Researcher: The target is a CUB domain of the Drosophila melanogaster cubilin homolog: CGQTIIVDETMFDYIQMSRQAARNESCLWVFQAVEPNKRIIFTPTHVKLREDANQQYPTEGDCLNVGVKIYEGTEPQGTPRLKFCRSHPPALISNGQALTVSVPLQLVEEFQGHYMTM

The starting binder is a nanobody: EVQLVESGGGLVQPGGSLTLSCAASGSLYGILLMAWYRQAPGKKRELVAGILTGGILLYADSVKGRFTISRDNAKNSVYLQMNSLRAEDTAVYYCAVSLGGPRPSHHWGQGTLVTVSS

Predicted complex (target, then binder):
Amino acid sequence: CGQTIIVDETMFDYIQMSRQAARNESCLWVFQAVEPNKRIIFTPTHVKLREDANQQYPTEGDCLNVGVKIYEGTEPQGTPRLKFCRSHPPALISNGQALTVSVPLQLVEEFQGHYMTM
Amino acid sequence: EVQLVESGGGLVQPGGSLTLSCAASGSLYGILLMAWYRQAPGKKRELVAGILTGGILLYADSVKGRFTISRDNAKNSVYLQMNSLRAEDTAVYYCAVSLGGPRPSHHWGQGTLVTVSS
């Protein structure tokens, strides 16, 4: 699940993840702007935790470090720009040409967000 | 079933001003983005300005400080105030609306021509 999306200046679209059977990995979306001077804007719009994750992590603080992470660049490495699990944050604008969104299947059942460049 | 009606385009001298208007109607649930794009002859369509959900304002670098986007929530209308117009602003300007939810969609107006010429 997940994919690399090359985003040109005419695109504004969405990604959507529904419940996955496998739970031992993360879905990765990499958004990369076509032109080097362009930035990615990603807006999470929906996140739903699995029921057992809801019981194990009753608050945002409980699952923040094991939830959805958004990284600068094309790799899910280093310090994420954003972390969340129960409530989606506002839109994020990349510092460079790309963002990587990591959605952990152990916790997250449904996920949706919109993307564009500018 | 979403309809976008643009108005306000025309011929203007360099340094002049225009206000573009876009009235949106129809099934407008879950608005994520209301925006203006433009397409000059021989170029790709590009974002000019937008209002994301949560009130986040977007501007292309080439128009920052000269253009102002605003929205009338009661009328589902978006406006683009264009000041200090330059020849390179000549383009067909398109209103765009992005809807979120279980069936995300994108809608474009017919376009309105802005010509900046002495």

How does it sit?

Modeller: With sequential numbering rather than an antibody scheme, binder Leu33, Tyr37, Ala96, Ser98, His106 and Trp108 gather around Phe12, in a target loop. Binder Leu32, Leu47 and Leu58 lie against the target's strands. All structures and binding effects here are computed and would need testing at the bench.

Researcher: Binder Ser98, in CDR3, touches target Phe12. Is p.Ser98Leu a gain, a loss or neutral for binding?

Modeller: Neutral, by prediction. Leucine keeps target Phe12 and reaches His114, but the added bulk brings no evident benefit. The starting design remains the current lead.

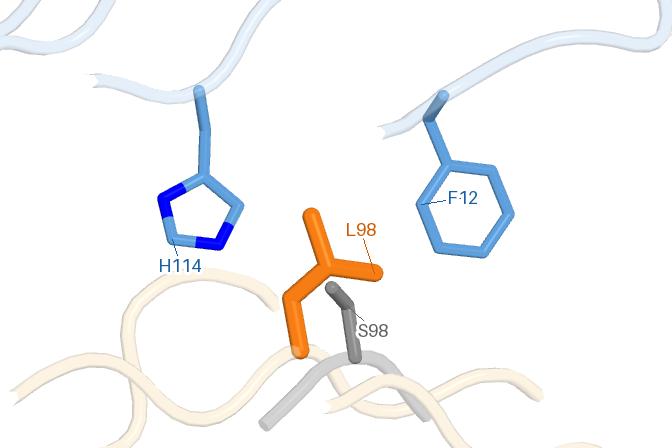
The p.Ser98Leu site, with the old side chain gray, the new one orange, and target Phe12 and His114 blue. Dashes in these pictures mark polar contacts in a single prediction; the text goes by what most predictions agree on, which may be fewer bonds.

Researcher: Binder Leu52, in CDR2, grazes target Ile41, Thr43, Ala91 and Met116. Is p.Leu52Gln a weaker or stronger partner?

Modeller: Much weaker, the predictions suggest. No reliable pose emerges, so there are no contacts to interpret. A polar amide may be poorly suited to this largely nonpolar patch.

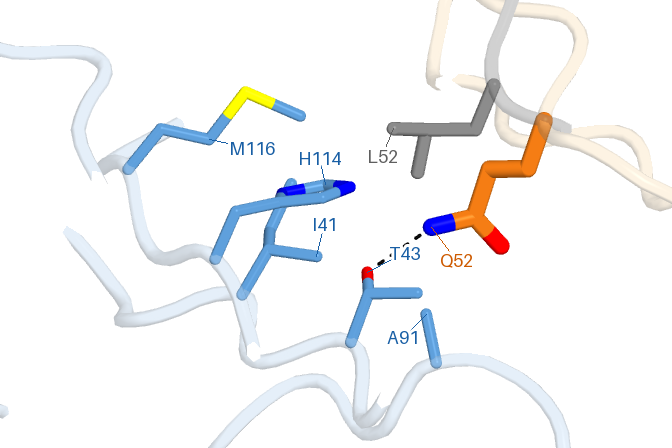
Mutation p.Leu52Gln, with target Ile41, Thr43, Ala91 and Met116.

Researcher: Binder Ser98 meets target Phe12, binder Leu99 brushes target His114, and binder Pro104 rests on target Tyr14. Summarise the consequence of p.Ser98His/p.Leu99Asn/p.Pro104Trp.

Modeller: Essentially unaltered predicted binding, so the lead stands. Histidine keeps target Phe12, tryptophan keeps Tyr14, and asparagine only skims the surface. The pose shifts, and target Phe12 gains binder Leu32 while losing binder Tyr37 and Trp108, changes that may cancel out.

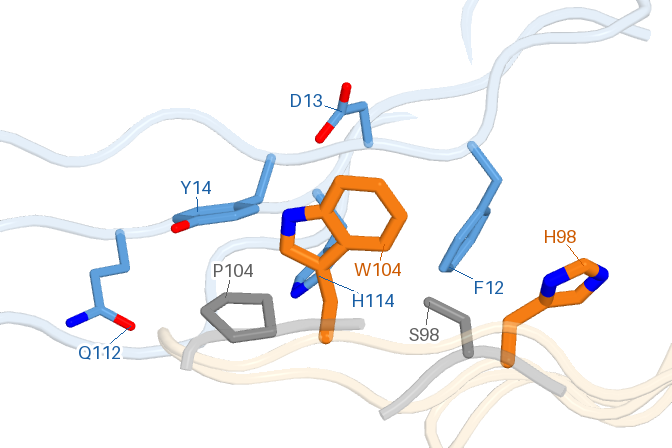
Mutations p.Ser98His/p.Pro104Trp, with target Phe12, Tyr14 and His114.

Researcher: Binder His106, in CDR3, lies against target Phe12 and Asp13. With p.His106Asn, would the complex be more or less stable?

Modeller: More stable, as modelled, and this becomes the current lead. Asparagine stays on target Phe12 and hydrogen-bonds to Asp13. Target Tyr14 also gains contact with binder Leu32 and a bond to the binder's Gly100 backbone. The compact amide probably supplies a polar partner while letting the loop settle.

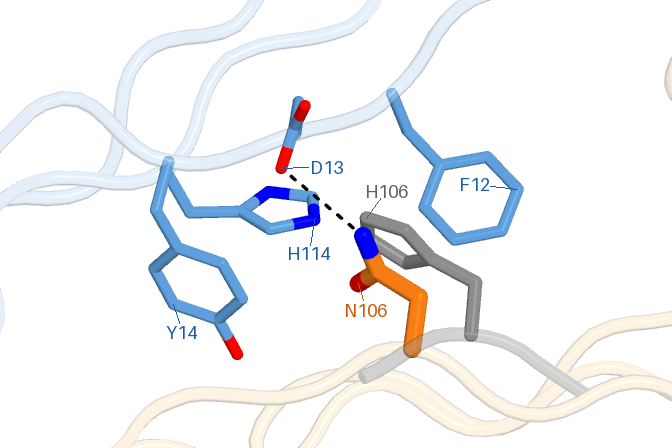
Mutation p.His106Asn, with target Phe12, Asp13 and Tyr14.

Researcher: Binder Ser98 and Asn106 both touch target Phe12 and now hydrogen-bond to target His114 and Asp13 respectively. Binder Thr53, in CDR2, has no lasting contact. How does p.Thr53Ile/p.Ser98Asn/p.Asn106Leu stack up against the current lead?

Modeller: Far behind it in predicted binding. Both new CDR3 residues meet target Phe12, but neither hydrogen bond survives, and the isoleucine stays unengaged. Those missing bonds may contribute, and a new salt bridge from binder Glu46 to target Lys38 does not rescue the design.

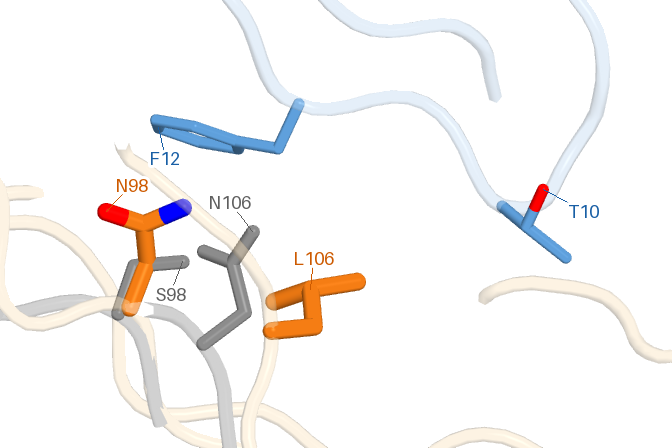
Mutations p.Ser98Asn/p.Asn106Leu, with target Thr10 and Phe12 and the old binder overlaid on the new pose.

Researcher: Binder Ser98 bonds to target His114 beside Phe12. Would you label p.Ser98Val a gain, a loss or neutral?

Modeller: A predicted loss. Valine touches both residues but has no hydroxyl for the bond. Target Tyr14 also loses binder Leu32 and its bonds to the backbone of binder Leu99 and Gly100, suggesting that serine helps position the loop in this lead.

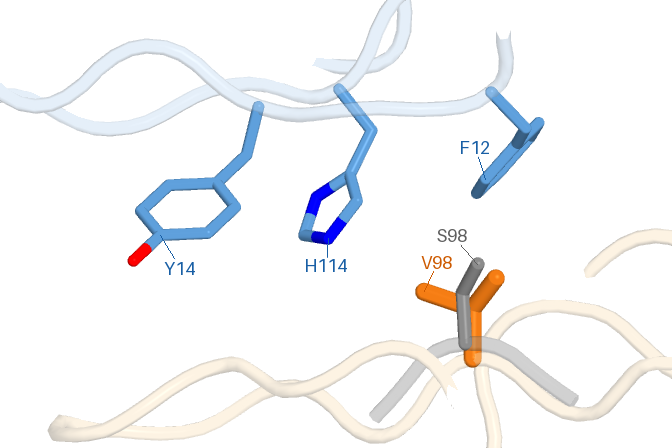
Mutation p.Ser98Val, with target Phe12, Tyr14 and His114.

Researcher: Binder Leu52 only skims the patch around target Ile41 and Ala91. Does p.Leu52Met make a weaker or stronger partner?

Modeller: Weaker, it appears from the modelling. Methionine sits more firmly against those two residues, so the contacts don't explain the result. Ordering its flexible side chain might carry a cost.

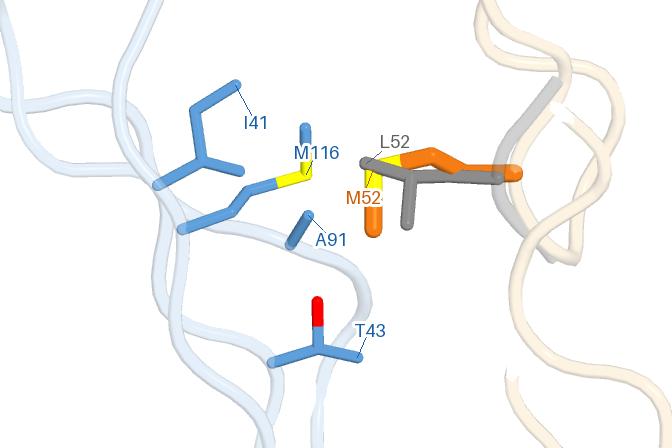
Mutation p.Leu52Met, with target Ile41, Thr43, Ala91 and Met116.

Researcher: In the binder's CDR3, Ala96 touches target Phe12, the Gly100 backbone bonds to target Tyr14, and Pro104 meets target Tyr14 and Gln16. What is the consequence of p.Ala96Leu/p.Gly100Trp/p.Pro104Thr?

Modeller: Greatly reduced binding is predicted. Leucine finds no stable contact, tryptophan lies on target Thr45, and threonine meets target Phe12 and bonds to His114. Losing the hold on target Tyr14 may matter, though no single mutation can be blamed.

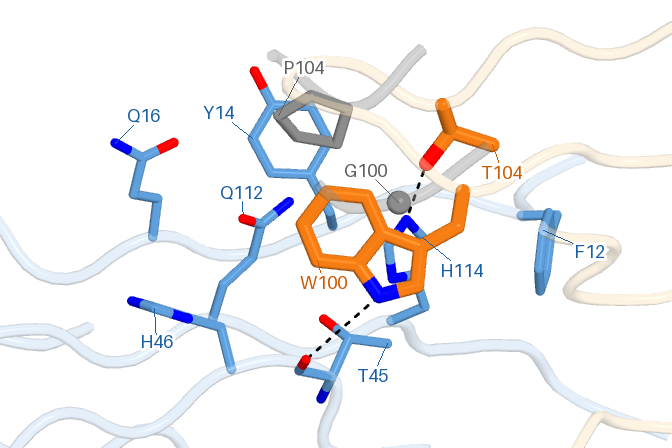
Mutations p.Gly100Trp/p.Pro104Thr, with target Phe12, Tyr14, Gln16, Thr45 and His114.

Researcher: Binder Asn106 touches target Phe12 and bonds to Asp13. Would p.Asn106Phe leave the complex more or less stable?

Modeller: Less stable, by prediction. The ring meets target Phe12 but cannot make the bond, and binder Tyr37 and Ala96 lose that same target residue. This position seems to prefer a small polar group to more hydrophobic surface.

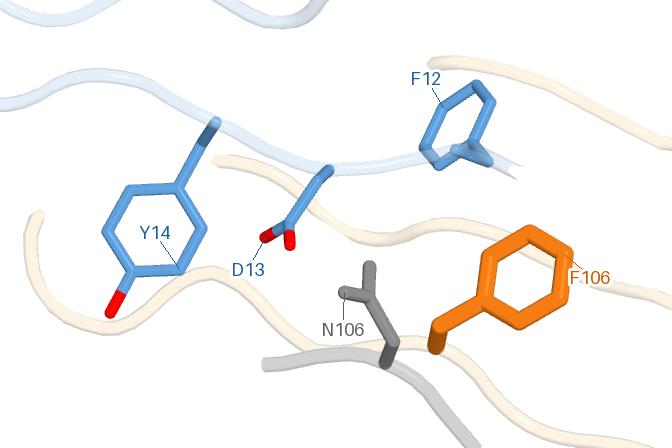
Mutation p.Asn106Phe, with target Phe12, Asp13 and Tyr14.

Researcher: Binder Leu32, in CDR1, contacts target Tyr14, Thr45 and His114. How does p.Leu32Met compare with the current lead?

Modeller: Roughly level in computed binding, and it is not kept. Methionine trades target Tyr14 for Thr43 and retains the others, plausibly an even exchange between similarly sized nonpolar residues.

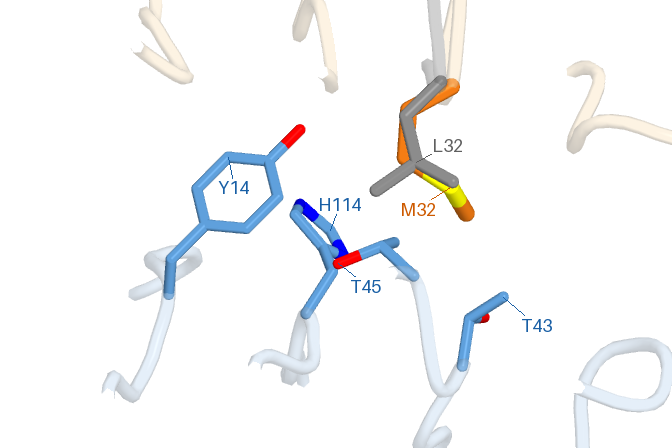
Mutation p.Leu32Met, with target Tyr14, Thr43, Thr45 and His114.

Researcher: Binder Leu32 thus keeps its contacts. In the binder's CDR2, Ile56 grazes target Ala91 and Leu58 covers target Ile41, Met116 and Met118. Is p.Leu32Ile/p.Ile56Val/p.Leu58Tyr a gain, a loss or neutral?

Modeller: A loss, as computed. Isoleucine holds target Thr45 and His114 but not Tyr14, valine makes no consistent contact, and tyrosine retains only target Met118. Poorer coverage of the strands is a likely cause, though the mutations' shares are unknown.

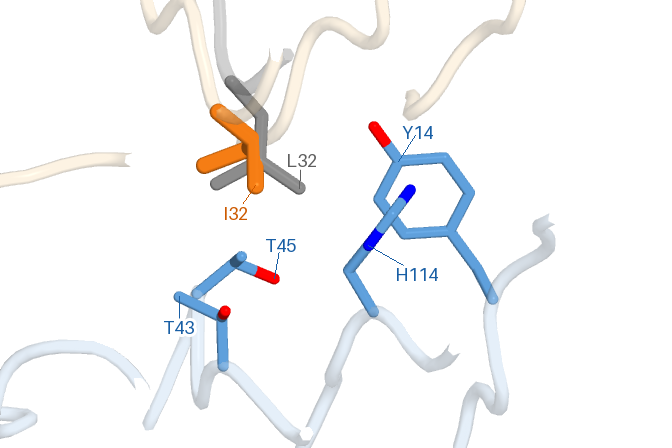
Mutation p.Leu32Ile, with target Tyr14, Thr43, Thr45 and His114.

Researcher: Binder Ala96 sits against target Phe12. Is p.Ala96Leu alone a weaker or stronger partner?

Modeller: Weaker, the predictions indicate. Leucine still meets target Phe12, but binder Tyr37 no longer does, and binder Ser98 loses its bond to target His114. The larger side chain probably crowds its neighbours.

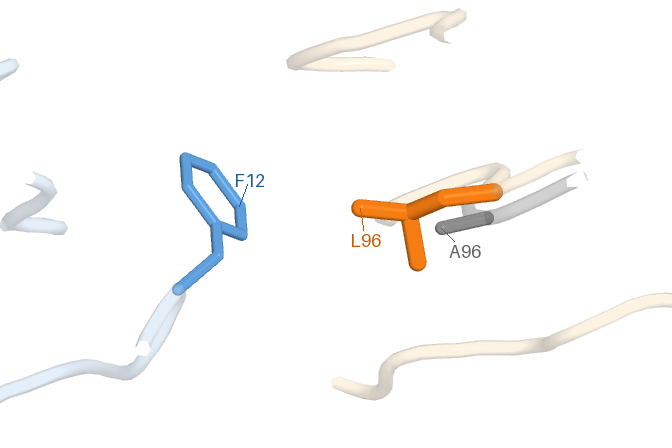
Mutation p.Ala96Leu, with target Phe12.

Researcher: Binder Gly101, in CDR3, bonds through its backbone to target Gln112. Summarise the effect of p.Gly101Tyr.

Modeller: Enhanced predicted binding, making this the current lead, with p.His106Asn retained. The backbone bond goes, and tyrosine rests against target His46. Contact between the rings may more than repay the lost bond.

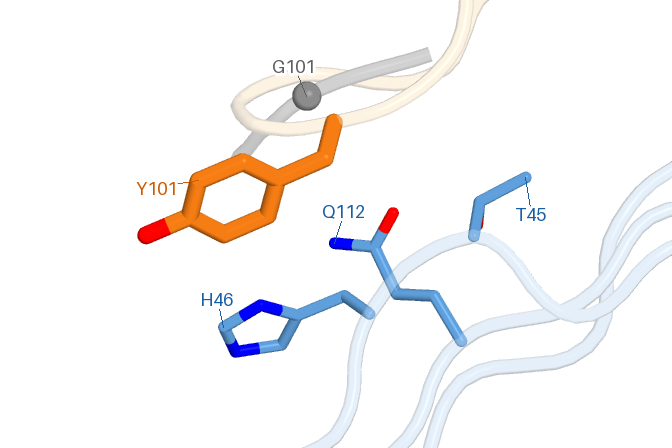
Mutation p.Gly101Tyr, with target Thr45, His46 and Gln112.

Researcher: Binder Ser98 now touches target Tyr14 and still bonds to His114. If p.Ser98Val went into this lead, would the complex be more or less stable?

Modeller: Much less stable, as modelled. Valine contacts target Phe12 and Tyr14 without the bond. Binder Ala96, Gly100 and Tyr101 lose target Phe12, Tyr14 and His46 respectively, so the disturbance seems to spread along CDR3.

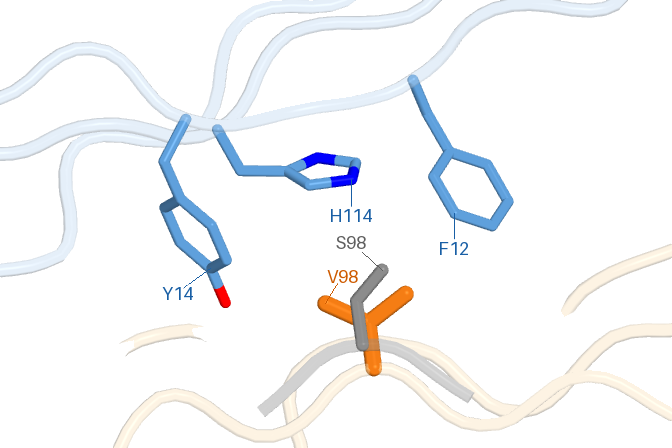
Mutation p.Ser98Val, shown beside target Phe12, Tyr14 and His114.

Researcher: Binder Leu58 covers target Ile41, Met116 and Met118, while binder Gly100 and Tyr101 engage target Tyr14 and His46. Where does p.Leu58Lys/p.Gly100Lys/p.Tyr101Leu stand against the current lead?

Modeller: Far behind on predicted binding. Binder Lys58 touches target Ile93 and Met118, binder Lys100 merely brushes target Thr45 and His88, and the new leucine has no firm partner. Charge on a nonpolar patch and a loosened CDR3 could both contribute.

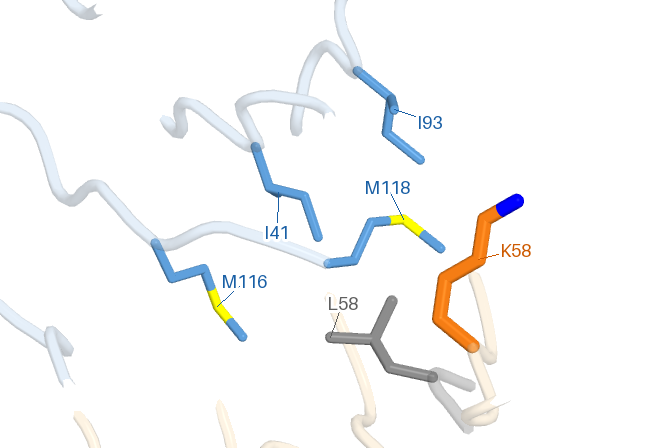
Mutation p.Leu58Lys, with target Ile41, Ile93, Met116 and Met118.

Researcher: Binder Tyr101 meets target His46, binder Ser105 grazes target Tyr14, and binder Asn106 holds target Phe12 and Asp13. What does p.Tyr101Asn/p.Ser105Met/p.Asn106Ser do to binding?

Modeller: Reduced binding is expected. The new asparagine and methionine make no lasting contact. Serine keeps target Phe12 but may be too short to bond to Asp13. Either that loss or the missing ring contact could be responsible.

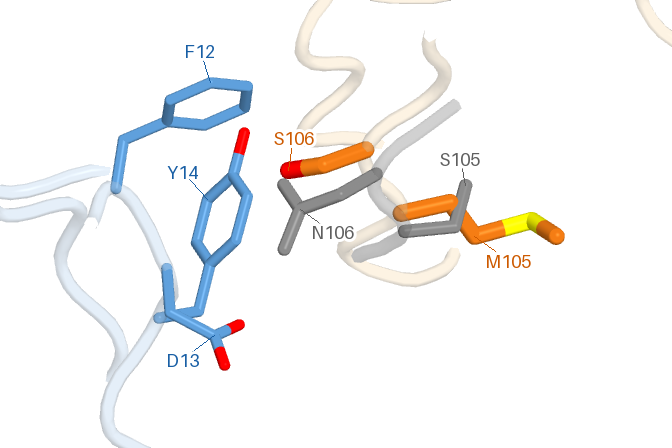
Mutations p.Ser105Met/p.Asn106Ser, with target Phe12, Asp13 and Tyr14.

Researcher: Binder Tyr101 and Ser105 sit as before, and binder Pro104 lies against target Tyr14, Gln16 and Gln112. Would p.Tyr101Gly/p.Pro104Gly/p.Ser105Asn make the complex more or less stable?

Modeller: More stable, by prediction, and it becomes the current lead. Binder Gly101 bonds through its backbone to target His114, which binder Gly104 just brushes, while the new asparagine has no settled partner. The pose shifts: binder Leu32 reaches target Phe12, and binder Tyr37 leaves it for target Met11 and a bond to the Thr10 backbone. A more flexible loop may permit this, but no mutation is isolated.

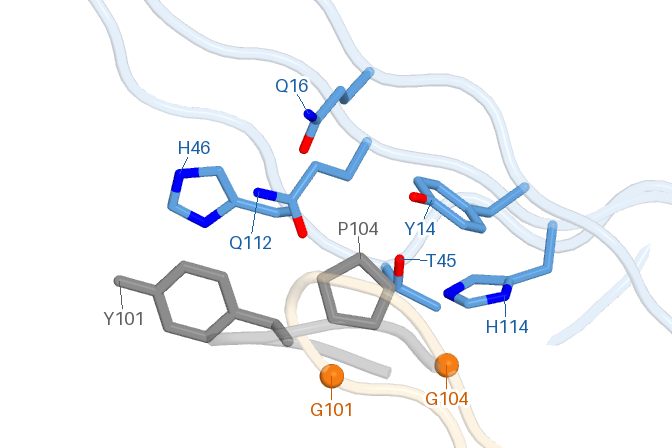
Mutations p.Tyr101Gly/p.Pro104Gly, with target Tyr14, Gln16, His46, Gln112 and His114.

Researcher: In this pose, binder Ser98 touches target Phe12. Is p.Ser98Leu a gain, a loss or neutral here?

Modeller: A large predicted loss. Leucine reaches target Phe12, Asp13 and His114, but the pose moves again. Binder Leu32 loses target Phe12 and His114, and binder Tyr37 loses its bond to target Thr10. Bulk that the starting design tolerates apparently does not fit this arrangement.

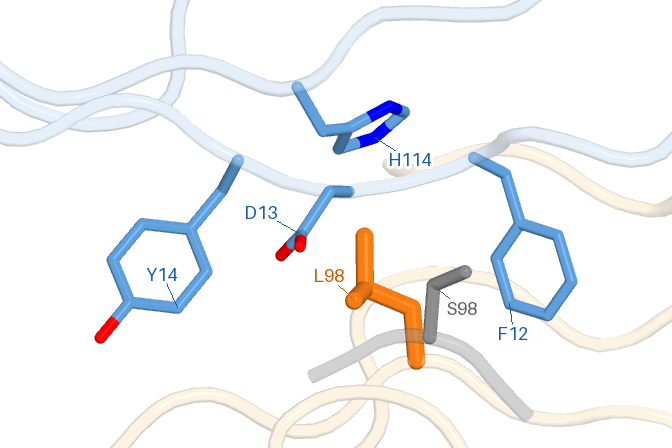
Mutation p.Ser98Leu, with target Phe12, Asp13, Tyr14 and His114 and the old binder overlaid on the new pose.

Researcher: Which design comes out best overall?

Modeller: The one carrying p.Pro104Gly/p.Ser105Asn/p.His106Asn, with binder position 101 back to glycine. Its predicted binding is far better than the start's, and its interface is modelled with confidence. Its sequence is: EVQLVESGGGLVQPGGSLTLSCAASGSLYGILLMAWYRQAPGKKRELVAGILTGGILLYADSVKGRFTISRDNAKNSVYLQMNSLRAEDTAVYYCAVSLGGPRGNNHWGQGTLVTVSS

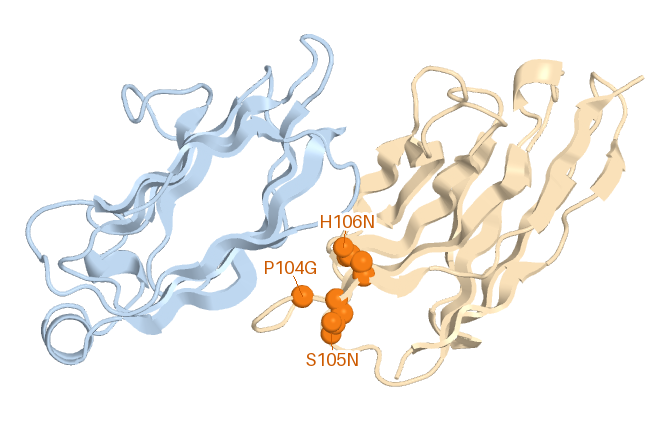
The whole final complex, with the target pale blue, the binder pale orange and side chains that differ from the start as orange spheres.

Researcher: What does this target want from a binder?

Modeller: The predictions favor a close fit around the target loop from Thr10 to Phe12. Binder Leu32, Leu33, Leu52 and Ser98 surround target Phe12, while binder Tyr37, Ala96, Asn106 and Trp108 meet target Met11. On the binder, they favor small residues at 96 and 98, and at 106 an asparagine that can hydrogen-bond, to target Asp13 in the earlier pose and the Phe12 backbone in the final one.

They also favor leucines at binder 52 and 58, over the nonpolar patch around target Ile41, and leucine at binder 32, where methionine is tolerated in the earlier pose. Binder 101 depends on context: tyrosine helps in that pose, while glycine serves alongside binder Gly104 and Asn105.

In the binder, they argue against bulk at 96, valine at 98, leucine there in the final pose, hydrophobic replacements at 106, and glutamine or methionine at 52. Extra contact at one residue is a poor guide when it costs hydrogen bonds or displaces the neighbours.